# Nanobody recognition of a DUF6614 family protein

The target is a Verrucomicrobium DUF6614 family protein, or possibly one domain of it: MTHFHVWFSFKEDIPEQQGLGAVAAFLSKLCKESRAVDFHLARNNGQPPRSKLLPYHAEICFADGEALGSAMKLQAQEGIHAGLHGQMLEVIAQFHVEVFSGIAMHEANTSEAATD

The starting nanobody (VHH) is: QVQLVESGGGSVQAGGSLRLSCVASGDILNVYNMGWFRQAPGKEREGVAALITAVGSTYYADSVKGRFTVSLDNAKNTVYLQMNSLKPEDTALYYCAAARSFFGFIRGPEDVDYWGQGTQVTVSA

The site combines target strands bearing F4, V6, F95 and V97, helices bearing F26, L30, M72 and A76, and a loop bearing I80 and H81. The binder's CDR1 lies along the F95 strand, CDR2 meets target V97 and L68, and CDR3 sets F102 and F103 among largely nonpolar side chains. Residues are numbered sequentially along each chain.

All structures and binding effects here are computed predictions, with no experimental measurements behind them. Each design makes several swaps in the parent, the best binder so far, so the role of any one swap is an inference.

## R100→S + F103→H + D113→G

These CDR3 swaps are predicted to be strongly deleterious. In the parent, R100 hydrogen-bonds to target backbone, D113 bonds to target H81, and F103 nestles among target F26, L30, F62 and M72. The design cannot be placed reliably, but losing polar anchors while putting histidine in a nonpolar pocket is plausibly costly.

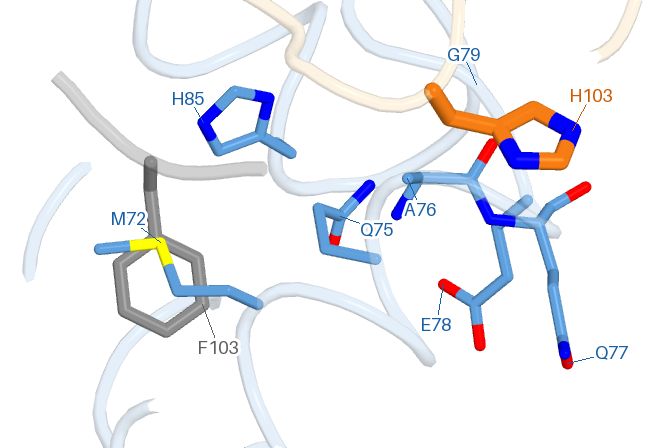
F103→H, overlaid on the parent's pose near target M72, Q75 and H85, with the old side chain gray, the new orange and target residues blue. Throughout, dashed lines are the polar contacts of just the one model drawn; a bond that most other predictions lack is treated as absent in the text.

## S57→L + F105→L + G108→R

This design is more likely to bind, by the model, and becomes the parent. Positions 57 and 108 previously had no stable partners. Now L57 in CDR2 rests against target G69, M72 and K73, while R108 in CDR3 hydrogen-bonds to the backbone of target A76 and Q77. Binder I52 and V55 also gain contact with M72. These additions apparently outweigh the looser fit of L105.

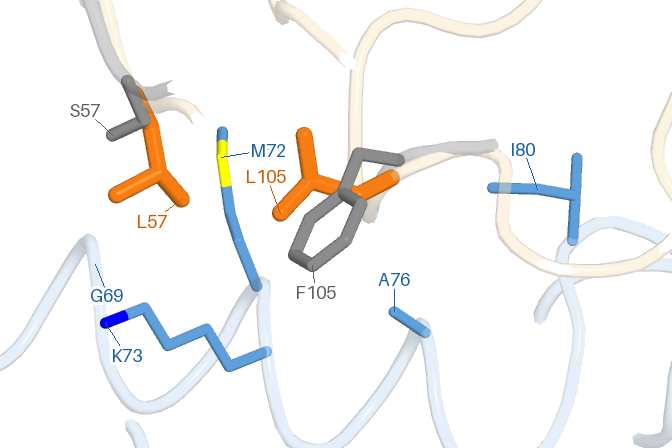
F105→L and S57→L beside target G69, M72, K73 and A76.

## A54→I + R107→L

The pair is predicted to be beneficial and is carried forward. Binder I54 keeps alanine's contact with target V97 and also reaches F4, suggesting that the larger side chain fills nonpolar space over the strands. Position 107 meets target A76 with either residue.

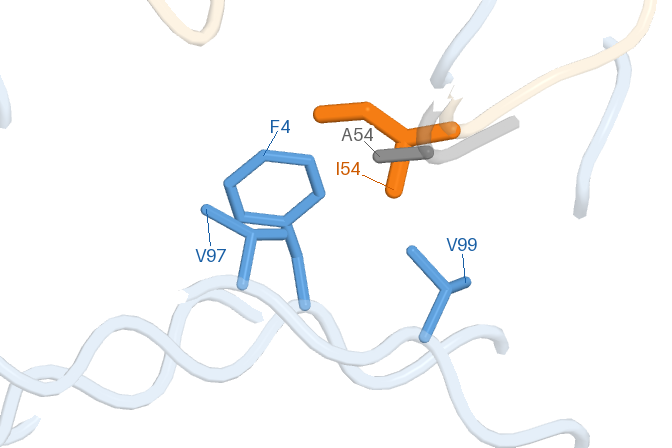
A54→I with target F4, V97 and V99.

## I54→A + L105→E + R108→G

By the model, binding becomes much less likely. Reverting binder positions 54 and 108 gives up target F4 and the backbone bonds to A76 and Q77. E105 only grazes the helix where leucine rested on target A76, adding a charge with no firm partner.

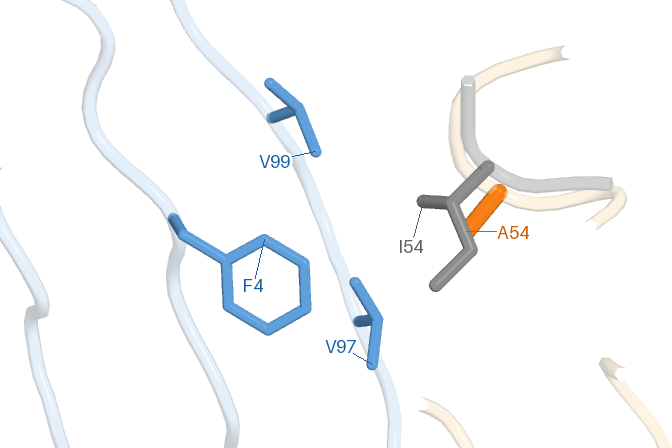
I54→A with target F4, V97 and V99.

## N30→Y + N33→Y + L57→S

A strongly deleterious effect is predicted. Binder Y30 bonds to target Q94 but lacks asparagine's backbone bonds to A93 and F95, and position 33 remains peripheral. S57 surrenders leucine's packing against target M72 and K73. The unchanged binder R108 also loses its backbone bonds, so the disturbance appears to spread.

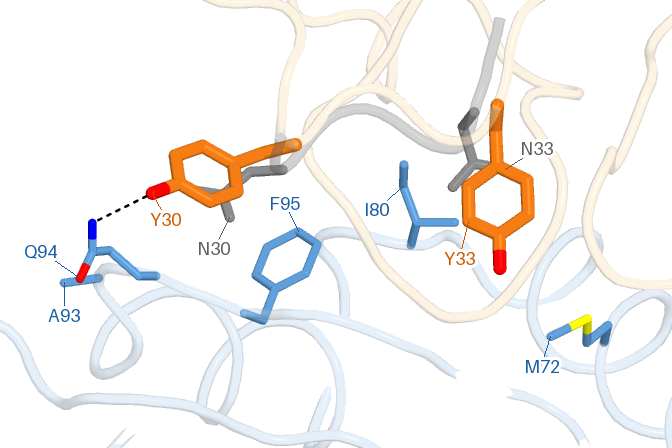
N30→Y and N33→Y near target M72, I80, Q94 and F95.

## Y32→I + R100→M + R108→P

This combination is far less likely to bind, by the model. Each swap removes hydrogen bonding to target backbone: Y32 to V97, R100 to L89, I92 and A93, and R108 to A76 and Q77. Binder I32 still lies against target F95 and V97, but nonpolar contact seems a poor substitute.

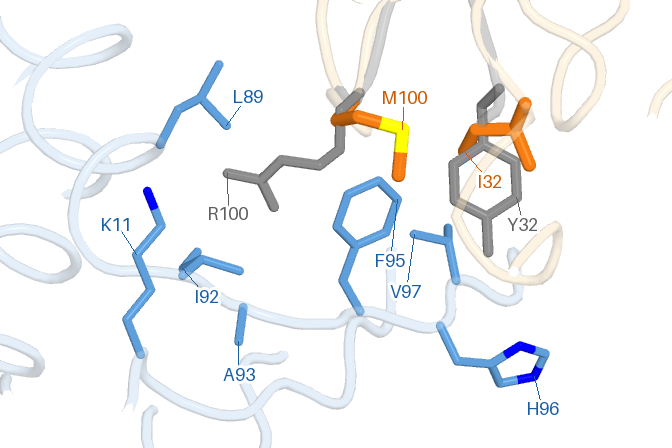
R100→M and Y32→I near target L89, I92, F95 and V97.

## L107→K + R108→Y

The predicted effect is neutral, and the parent stays. Binder K107 only brushes target A76, where leucine sat closely. Y108 loses arginine's bond to target A76, keeps the one to Q77 backbone and adds contact with G79, which may balance the losses.

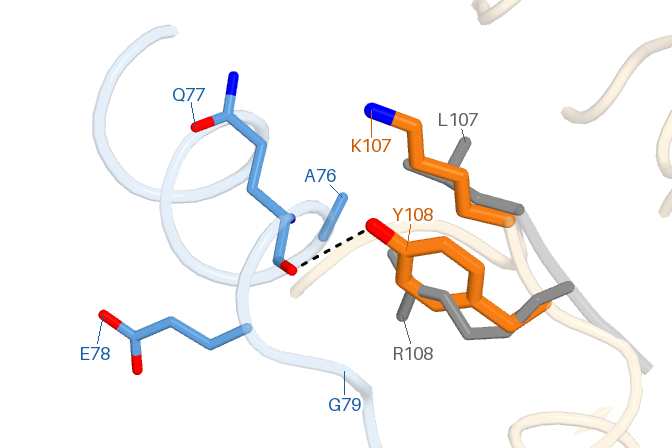
R108→Y and L107→K beside target A76, Q77 and G79.

## N30→I + L105→V

These swaps are predicted to be deleterious. Binder I30 still touches target F95, but its hydrocarbon side chain cannot reproduce asparagine's backbone bonds. V105 meets target A76 as leucine does, making position 30 the likelier cause, although binder S101 also loses target I80.

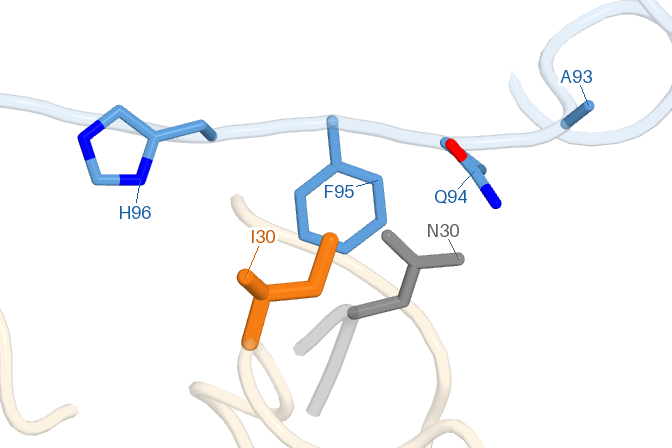
N30→I along target A93, Q94 and F95.

## N30→W + D111→T

The model makes this design much less likely to bind. It yields no dependable pose, so only the parent's contacts offer clues. There, binder N30 bonds to the F95 strand and D111 bonds to the target loop at I80 and H81. A bulky indole and an uncharged threonine may upset both attachments.

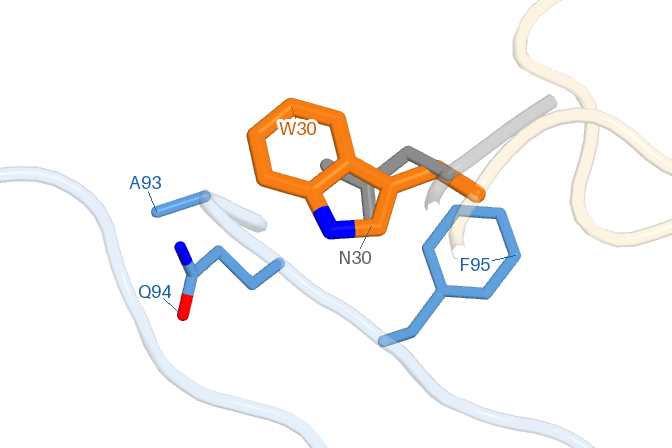
N30→W with target A93, Q94 and F95.

## Y32→V + F102→M

Replacing these aromatics is predicted to be strongly deleterious. Binder V32 keeps none of tyrosine's hold on target F95 and V97. M102 preserves much of phenylalanine's packing but loses target M88, and binder R100 no longer leans on F95. The strand face is left less well covered.

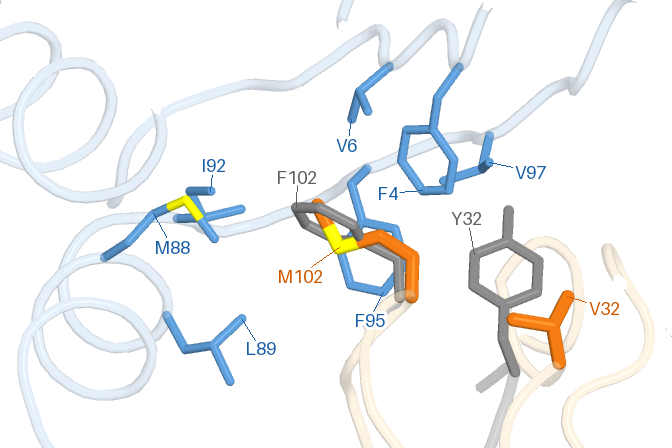
F102→M and Y32→V among target F4, M88, F95 and V97.

## F102→I + R108→N

Binding is far less likely here, by the model. The branched I102 gains target L89 but loses F4 and V97, while N108 seems too short for arginine's backbone bonds. New contacts from binder V55 and F103 do not appear to compensate.

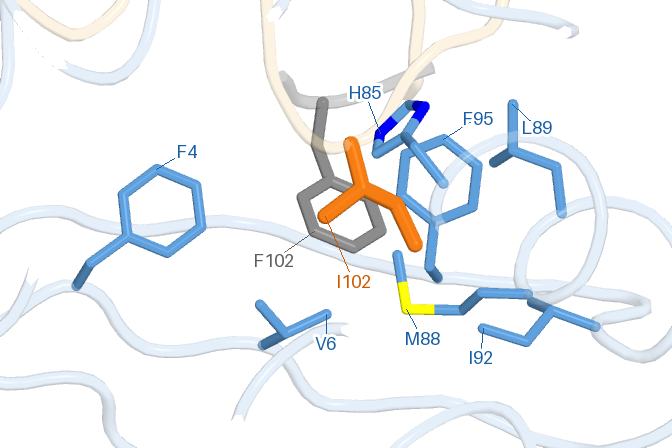
F102→I among target F4, V6, M88, L89 and F95.

## L29→F + I54→T + L107→R

This set is predicted to be neutral and is not kept. Binder T54 retains target F4 and V97, suggesting that a smaller branched residue can serve, and R107 still meets target A76. F29 gains target H96, perhaps offsetting lost contacts between binder L57 and target M72, and binder S101 and target I80.

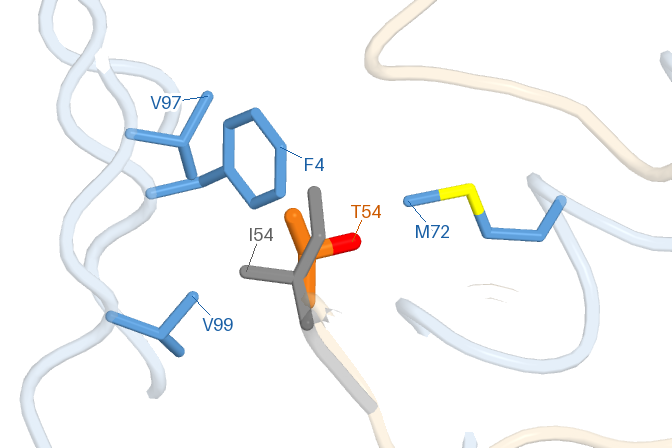
I54→T near target F4, M72 and V97.

## L57→G + R108→N

The prediction is strongly deleterious. Neither new residue engages the target steadily, so leucine's packing on target M72 and K73 disappears along with arginine's bonds to A76 and Q77. Binder I106 picks up target I80, apparently too little to replace that grip on the helix.

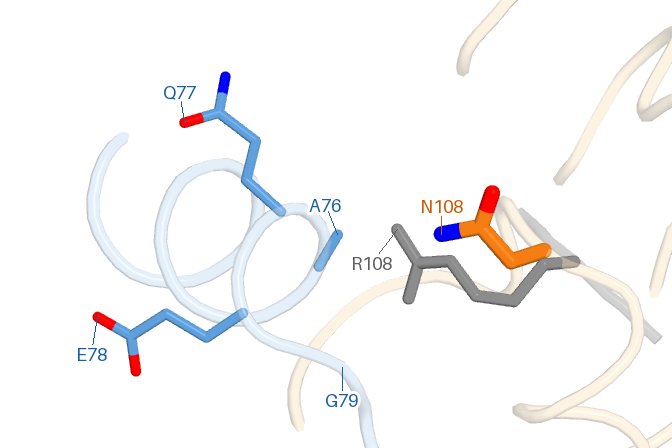
R108→N beside target A76, Q77 and E78.

## L29→R + S101→T + F103→L

By the model, this design is much less likely to bind. Binder L103 keeps target F26, L30 and M72 and gains F4, but loses the ring's contacts with F62, A71 and Q75. T101 adds a bond to target H85, and position 29 makes little contact either way. Poorer pocket filling is a plausible cause.

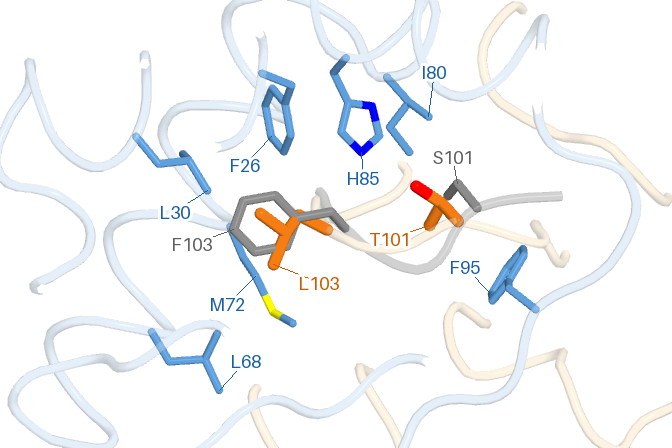
F103→L and S101→T among target F26, L30, I80 and H85.

## Y32→F + L57→V + L107→V

Together these swaps are predicted to be strongly deleterious. Binder F32 still covers target F95 and V97 but, lacking the hydroxyl, loses the bond to V97 backbone. V57 touches target G69 and K73 yet misses M72, while V107 keeps A76. Even conservative swaps can remove contacts that seem to matter more than those gained elsewhere.

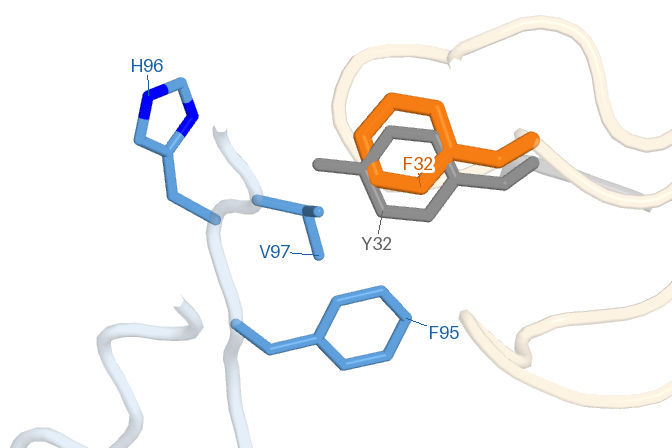
Y32→F against target F95, H96 and V97.

## I52→L + F103→L

This pair is less likely to bind, by the model. Binder position 52 meets target M72 with either isomer. L103 again gains target F4 while losing F62, A71 and Q75, and here L30 too, which supports a preference for the larger aromatic ring.

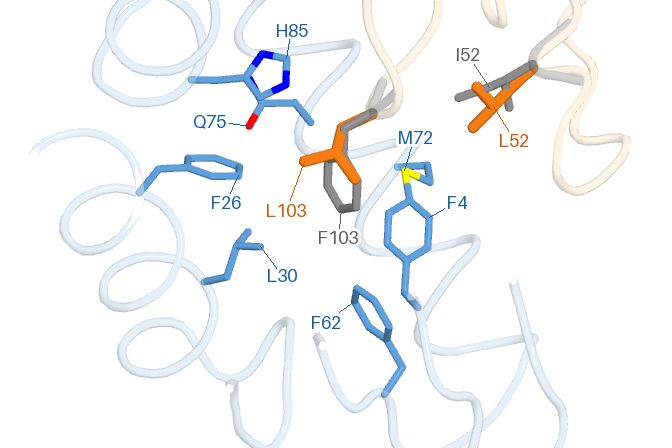
F103→L and I52→L among target F26, F62, M72 and Q75.

## N33→L + G56→D + S101→G

These swaps are predicted to be beneficial, and the design becomes the parent. Binder L33 packs against target I80, which asparagine only skimmed, taking over a contact that position 101 gives up. D56 has no stable partner. Binder F102 gains target L89 and the F103 backbone bonds to target H85, possibly because glycine lets CDR3 settle differently. Other packing is lost, so the contacts explain the gain only partly.

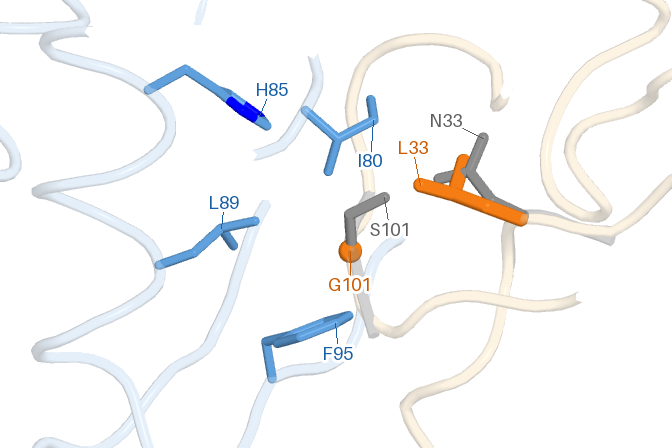
S101→G and N33→L near target I80, H85, L89 and F95.

## N30→F + F103→L + L105→F

A deleterious effect is predicted. Binder F30 retains packing on target Q94 and F95 without asparagine's backbone bond, and L103 loses target F62, L68, A71 and the bond to H85. F105 sits more closely than leucine on target M72, K73 and A76, but binder V55 and L57 lose contacts there, suggesting competition for the same surface.

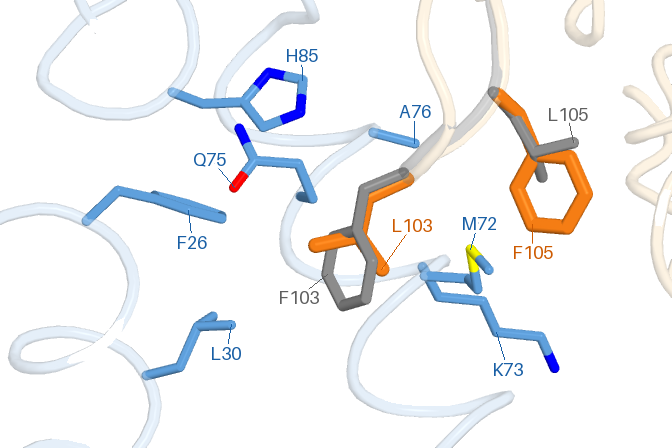
F103→L and L105→F near target F26, M72, K73 and A76.

## What the target favors

The best design carries N33→L + A54→I + G56→D + S57→L + S101→G + F105→L + R107→L + G108→R. By the model, it is far more likely to bind than the starting nanobody, and its interface is confidently predicted.

Its sequence is: QVQLVESGGGSVQAGGSLRLSCVASGDILNVYLMGWFRQAPGKEREGVAALITIVDLTYYADSVKGRFTVSLDNAKNTVYLQMNSLKPEDTALYYCAAARGFFGLILRPEDVDYWGQGTQVTVSA

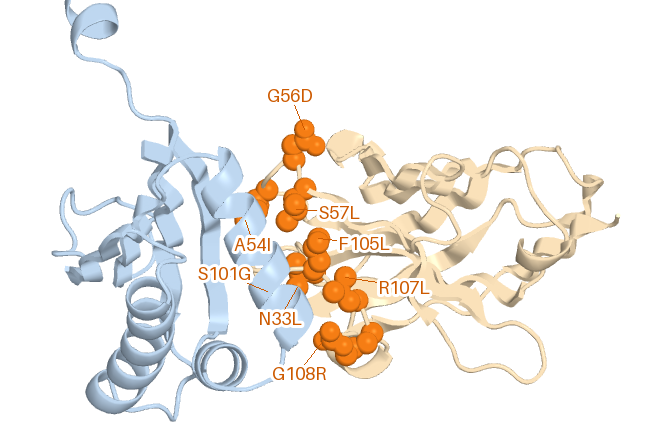
The final complex, with the target pale blue, the binder pale orange and side chains that differ from the start as orange spheres.

The predictions favor an aromatic core, with binder F102 on target F4, V6 and F95, and binder F103 in the pocket lined by F26, L30 and F62. Around it they favor aliphatic packing: L33 on target I80, a branched residue at 54 on target F4 and V97, and I52, V55 and L57 on target M72.

At the rim, the favored side chains hydrogen-bond mainly to target backbone. Binder N30, Y32 and R100 secure the stretch from L89 to V97, R108 holds the helix at A76 and Q77, and D111 and D113 meet the I80–H81 loop, though these aspartates are replaced only in designs without a reliable pose. Position 107 appears tolerant, and tyrosine may serve at 108. The predictions argue against replacing the core rings, shortening L57, or trading a bond to target backbone for nonpolar contact alone.